# Side-chain recognition between a minibinder and TusC

The target is the sulfurtransferase TusC from a Gammaproteobacteria bacterium.

Target sequence: MTKSVLFTVREKPGILANETIDAVLVSGIMEQPTSVVFLDDGVYQLVCDLETINIKDTKMKWSALPTYGVEQVYALQDSLRERTIDSSQLPDWVKPIDLSELQRQLHSAHFVISD

Starting minibinder: PTARELIERLLDKMEELVKEATDEDDLADVFYFLLKEWLELTRAAYALARSEEEEREARRILKSALRIIKSLFEEARERLKSIDEARRFLRR

Predicted starting complex, target first:
Amino acid sequence: MTKSVLFTVREKPGILANETIDAVLVSGIMEQPTSVVFLDDGVYQLVCDLETINIKDTKMKWSALPTYGVEQVYALQDSLRERTIDSSQLPDWVKPIDLSELQRQLHSAHFVISD
Amino acid sequence: PTARELIERLLDKMEELVKEATDEDDLADVFYFLLKEWLELTRAAYALARSEEEEREARRILKSALRIIKSLFEEARERLKSIDEARRFLRR
């Protein structure tokens, strides 16, 4: 089971976003090469003050991704720019990528799973 | 249909598909198909919930189903590993 999987995460912080991260964690725990890209409103999960929104567990779960073998975590630069989010606001384990790199990853992944 | 009914259908389908997997590539295909279906059912389950109690129930069922998916997949991986070992032994 060495097939790569890419999760595309578009959902804003909330209950549905929380479920998506559990699926990502299970994929990483099962030792599959797992990547995650945050785009559209999903980028808010990386920078939002979840305590103010009363959903603080989501950011903490995402920060655990490298521990569970999910070391390829990205955010789409276009989505950050559209929302006036500076890449310096991202956690240091998140790499900003442009659309060309996203397209390359979508074509090379064996599985693509969207929220 | 209720969230429970949708998840029970998924788990039945999972049991059939996992039994038919003959190697790790088949098993990976089944695993990610089920994970994708689980995410779609998550969306449906929360859309069907009409109260905080129904939402909590949906969450419990979805978490249980995800644990079952992981557990059954681990068991299937071990089965395929055992078959591999038997094949290597017989070649000796």

All structures and effects on binding described here are computed predictions, not measurements.

## Along the binder's second helix

The first variant is T42→A, at a binder threonine that rests against target E19. Predicted affinity rises, and this becomes the running best. Alanine keeps the contact, while binder L39 shifts from target A23 to E19, so the smaller side chain may let the helix settle more comfortably.

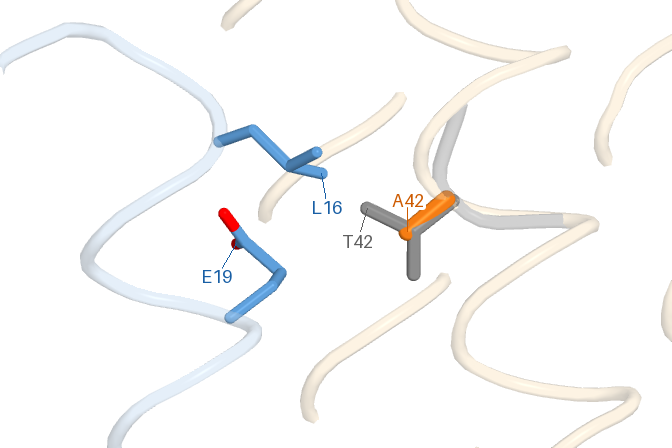
T42→A near target L16 and E19, with the old side chain gray, the new one orange and target residues blue. The close-ups each come from a single predicted structure, whose polar contacts are dashed; the text counts only contacts that most of the models share.

F33→Q replaces a ring that has no lasting contact with TusC. It is predicted to be tolerated but brings no gain and, like any neutral change, is left behind. Glutamine also stays clear of the target.

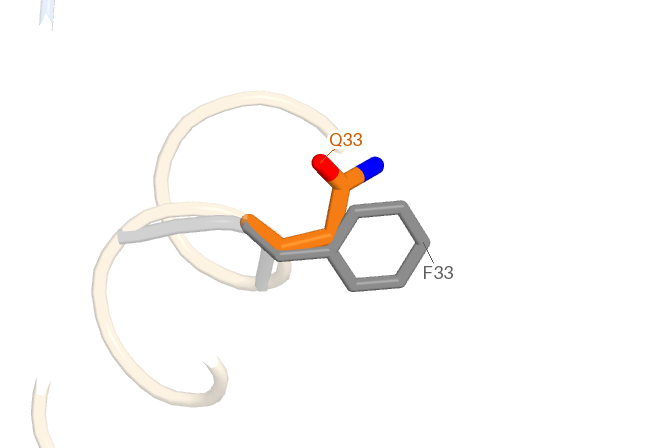
F33→Q, with no target residue close enough to show.

K36→A shortens a lysine that grazes target I113. The modelled interaction is essentially unchanged. Alanine sits against I113, suggesting that the lysine's charge contributes little.

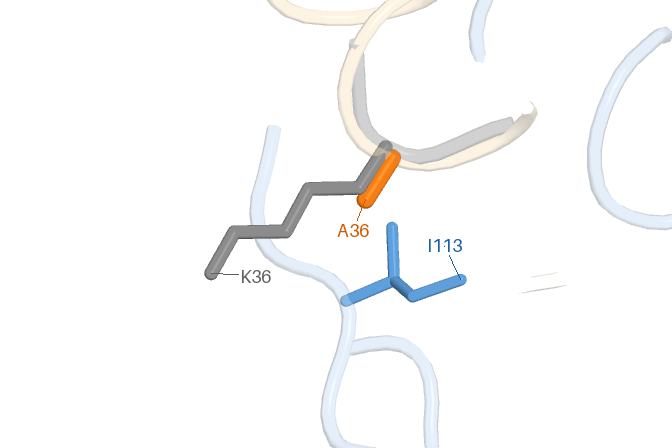
K36→A beside target I113.

D29→E lengthens an aspartate that forms a salt bridge with target K3 and touches target F111. Predicted affinity holds level. Glutamate keeps the F111 contact and hydrogen-bonds to target H110, while binder D25 takes over the salt bridge, apparently an even exchange.

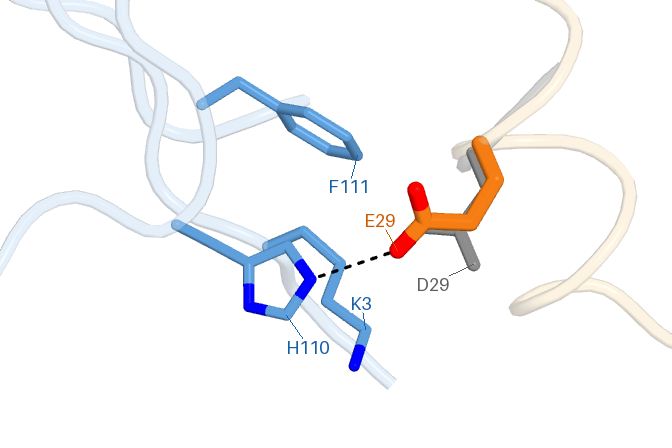
D29→E with target K3, H110 and F111.

## The target's strands and neighboring helix

Y32→F + K70→A + E74→K alters both contacting helices. Binder Y32 touches target V5, Q32 and F111 and hydrogen-bonds to target S27. Binder K70 lies against target V26, I29 and M30, and binder E74 against M30. The variant outperforms the running best in silico, and all three substitutions are carried forward.

Phenylalanine gives up S27 but keeps the other contacts, and binder F31 now reaches target Q32. The new A70 and K74 only brush the target. The ring at position 32 seems to matter more than its hydroxyl, although no single substitution can be credited.

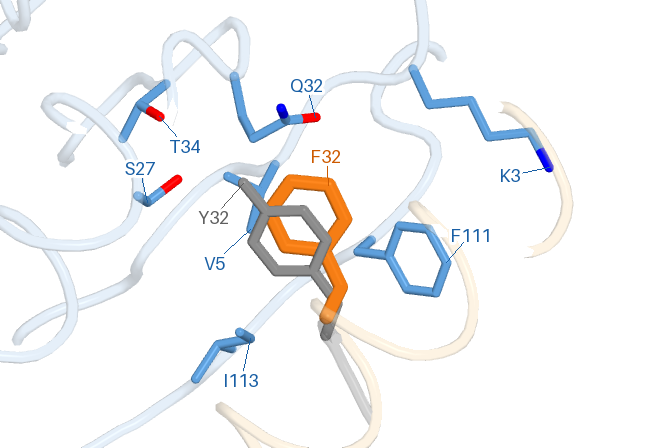
Y32→F among target residues including V5, S27, Q32 and F111.

In F32→K + Y46→R + F73→E, charges replace three rings. Binder F32 contacts target V5, Q32 and F111; binder Y46 touches target I15 and hydrogen-bonds to target E19; binder F73 meets target M30. Predicted affinity falls steeply, and the variant is discarded. The binder cannot be placed reliably, so its new contacts are unknown. Burying charges against largely nonpolar surfaces is a plausible cost.

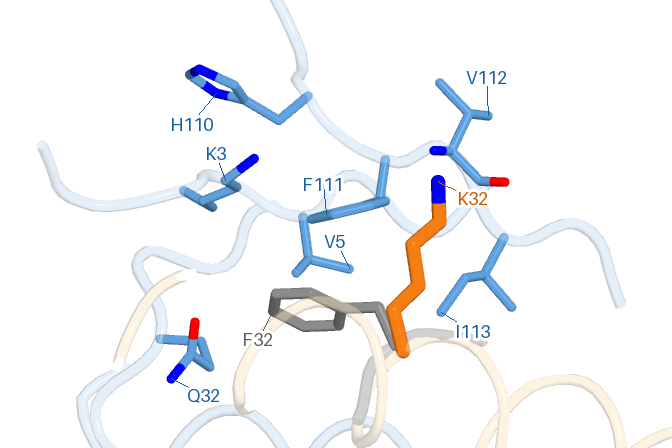
F32→K with nearby target residues, including V5, Q32 and F111.

F31→Y + L39→A adds a hydroxyl to the ring lying against target V26, S27, M30 and Q32, and trims the leucine touching target E19 and T20. The pair is predicted to be severely damaging and is dropped. No dependable bound arrangement emerges. A buried hydroxyl, a cavity left by the leucine, or both could be responsible.

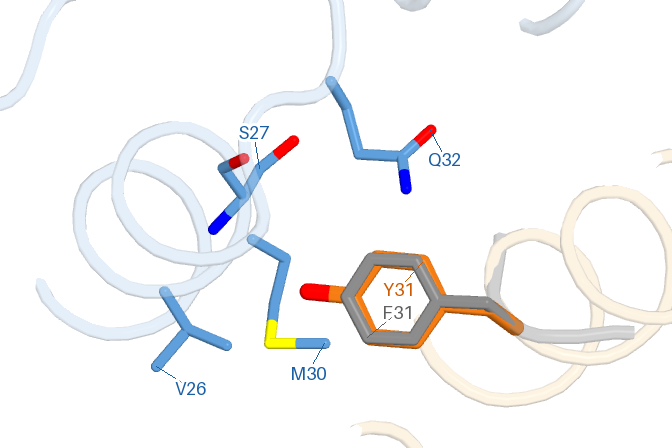
F31→Y beside target V26, S27, M30 and Q32.

F32→I changes only the ring that meets target V5, Q32 and F111. The modelled interaction gets weaker, so phenylalanine stays. Isoleucine retains V5 and F111 but trades Q32 for target I113, and binder D29 loses its packing against target K3. Hydrophobicity alone appears insufficient: a flat ring probably fills this site better than a shorter, branched chain.

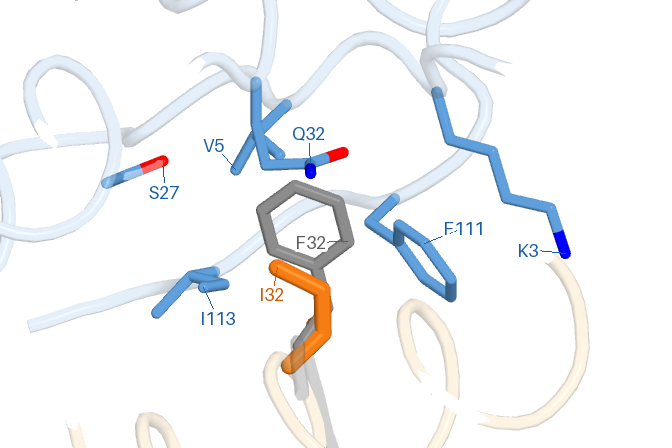
F32→I amid target residues including V5, Q32, F111 and I113.

## Around target E19 and K3

L39→Y + Y46→F + R59→Y changes three neighbors of target E19. The leucine touches it and target T20, the tyrosine hydrogen-bonds to it and touches target I15, and the arginine forms a salt bridge with it. This combination is predicted to diminish binding greatly and is not kept. The complex is too uncertain to show new contacts. Removing polar partners of a carboxylate while adding bulk beside it may leave the charge poorly satisfied.

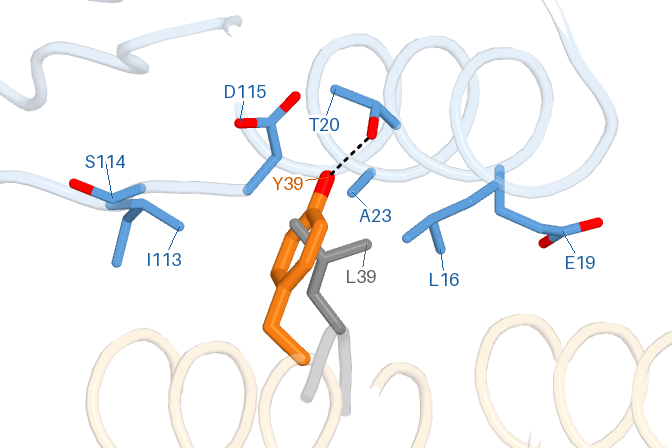
L39→Y with surrounding target residues, including E19, T20, A23 and D115.

E15→R + D29→S reverses a charge on the binder's first helix, away from the interface, and removes the aspartate that pairs with target K3 and touches target F111. The pair is predicted to be advantageous and becomes part of the running best.

Binder R15 makes no lasting target contact. Serine keeps F111 and loses the salt bridge, while binder A28 and F32 now lie against K3. An exposed salt bridge is often worth little because water competes for both partners, so packing may be the better bargain here. An indirect contribution from R15 remains possible.

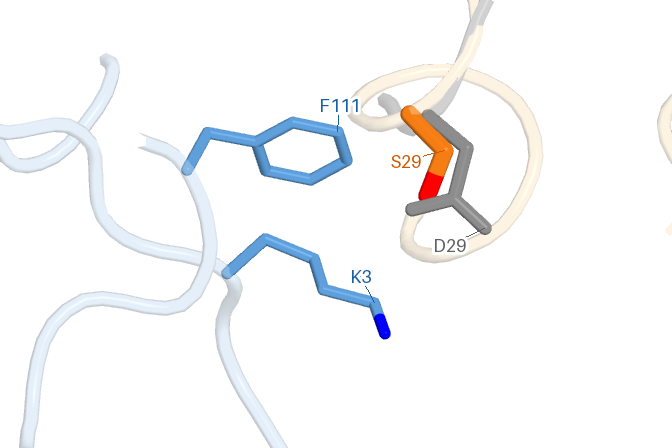
D29→S beside target K3 and F111.

## The target's helical face, from E19 to M30

L39→Y + F73→Y + K74→S replaces a leucine contacting target E19, T20 and D115, a phenylalanine contacting target M30 and Q32, and a lysine skimming M30. It underperforms badly in silico and is set aside.

Both tyrosines form hydrogen bonds, Y39 to target T20 and Y73 to Q32, while serine still skims M30. However, binder F32 loses target K3 and binder W38 loses target A23. The added bonds may not repay the disturbed packing. Both variants containing L39→Y fare poorly, but neither isolates it.

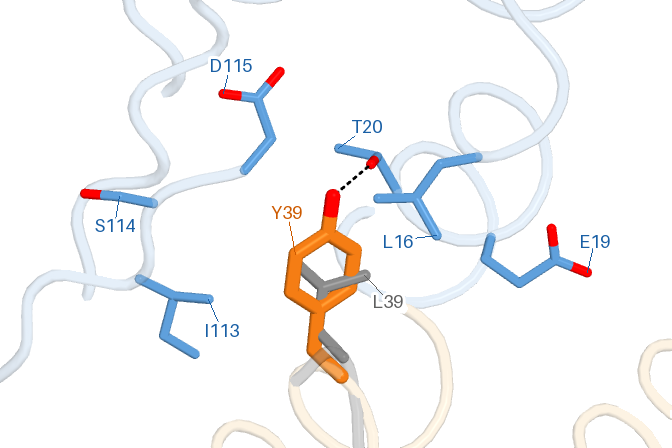
L39→Y near target residues including E19, T20 and D115.

A28→Y + F31→M + L62→R changes the alanine against target K3, the ring spanning target V26, S27, M30 and Q32, and a leucine just reaching target E19. The modelled interaction gets much weaker, and the running best stands. Tyrosine meets Q32 instead of K3, methionine retains only M30, and arginine forms a salt bridge with E19. Binder W38 also parts from target E19 and A23. Lost aromatic packing plausibly outweighs the new charge pair.

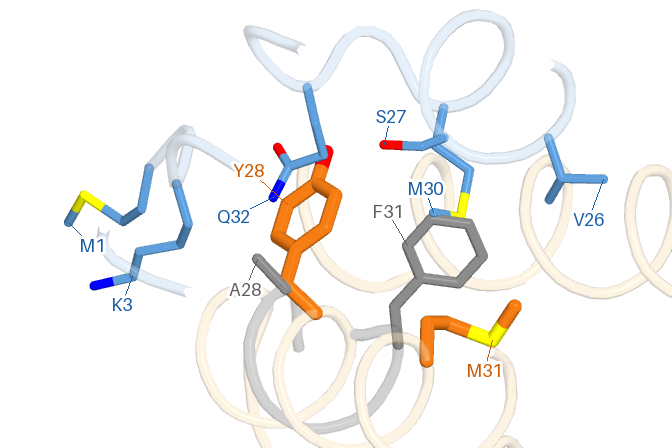
F31→M + A28→Y with target residues including K3, V26, M30 and Q32.

W38→Y + K63→R + L66→F involves the tryptophan against target E19 and A23, the lysine paired with target D22, and the leucine against target D22 and V26. Predicted affinity falls sharply, so none is retained.

Tyrosine hydrogen-bonds to E19, arginine forms salt bridges with E19 and D22, and phenylalanine touches D22, A23 and V26. Farther away, binder F31, F32 and K36 lose target Q32, K3 and I113, respectively, as other contacts form. These seemingly conservative substitutions may together shift how the helices sit.

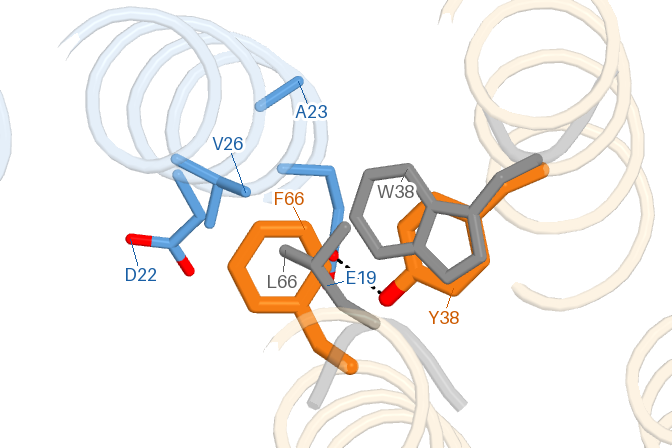
L66→F + W38→Y with target E19, D22, A23 and V26.

## The supporting helices and the contacts at target M30 and I15

A3→P + L72→D changes two binder residues that have no persistent target contact. The pair is predicted to diminish binding and is dropped. Neither new residue engages TusC, so contacts do not explain the result. Proline or aspartate might unsettle the binder's own helices.

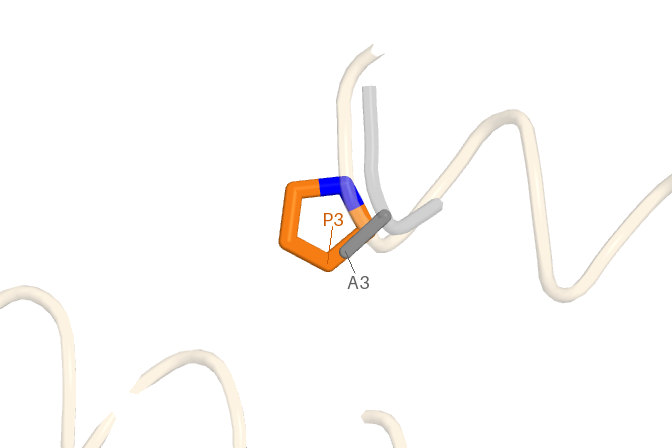
A3→P, with no target residue near enough to draw.

R59→Q + A70→K replaces an arginine lightly touching target I15 and E19 and an alanine lightly touching target V26 and M30. The variant underperforms in silico and is not adopted. Glutamine grazes E19, while the restored lysine lies against V26 and M30. Together with the earlier gain that included K70→A, this hints that a small residue suits position 70, though neither variant tests it alone.

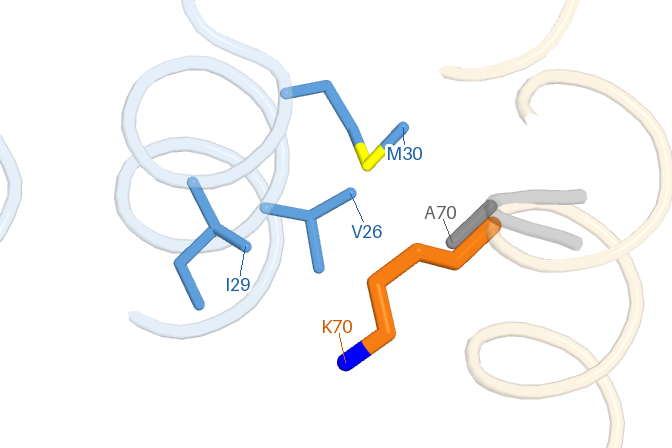
A70→K beside target V26, I29 and M30.

F31→P substitutes the ring covering target V26, S27, M30 and Q32. It is predicted to be highly damaging, and phenylalanine is retained. Proline touches only Q32, while binder L35 picks up target A23, V26 and S27. The cost probably combines lost packing with distortion, since proline cannot donate a helical backbone hydrogen bond.

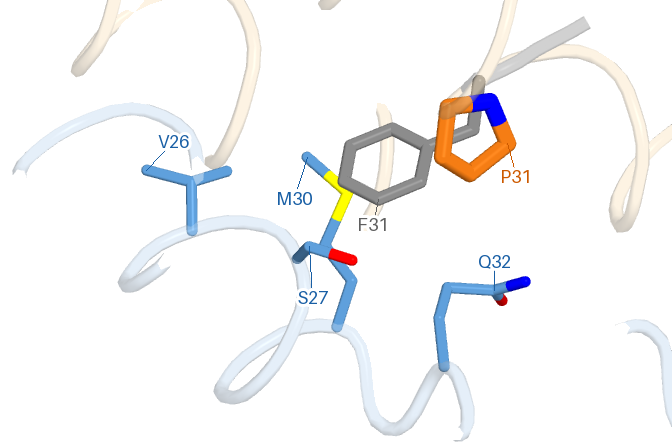
F31→P with target V26, S27, M30 and Q32.

E55→L makes the side chain against target I15 nonpolar. Predicted affinity stays about the same, and the running best is unchanged. Leucine keeps that contact, and binder R59 forms a salt bridge with target E19. Extra hydrophobicity seems to offer little here.

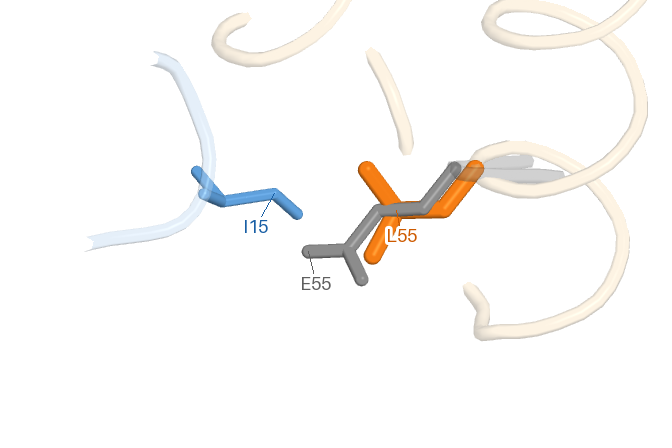
E55→L beside target I15.

## The interface as a whole

The best design overall carries E15→R + D29→S + Y32→F + T42→A + K70→A + E74→K. It far outperforms the starting design in silico, and its interface is predicted with confidence.

Final minibinder: PTARELIERLLDKMRELVKEATDEDDLASVFFFLLKEWLELARAAYALARSEEEEREARRILKSALRIIASLFKEARERLKSIDEARRFLRR

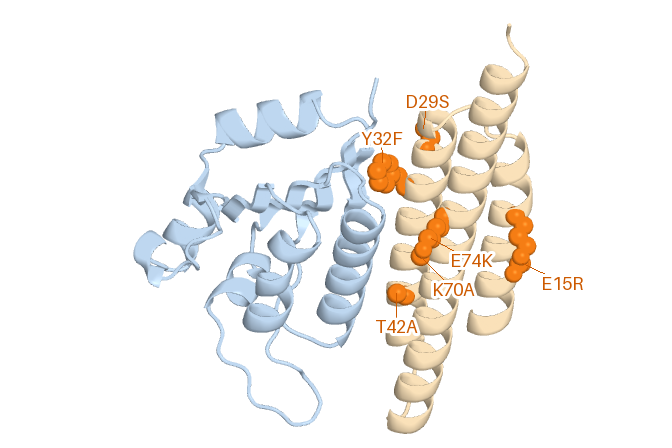
The final complex, with TusC pale blue, the binder pale orange and side chains that differ from the start as orange spheres.

The predictions favor an interface carried by the binder's second helix, with phenylalanine at position 31 against target V26, S27, M30 and Q32, and at position 32 against target K3, V5, Q32 and F111. Single substitutions support both choices. Evidence from combined substitutions also favors keeping the binder's aromatic W38, aliphatic L39 and hydrogen-bonding Y46 around target E19, its positive K63 opposite target D22, and its nonpolar L66 and F73 against target V26 and M30.

Small side chains are favored beside these contacts: alanine at binder position 42 and, less certainly, serine at 29 and alanine at 70. The predictions argue against proline in the contacting helix, charges in place of interface rings, and trading established packing for extra hydrogen bonds or salt bridges.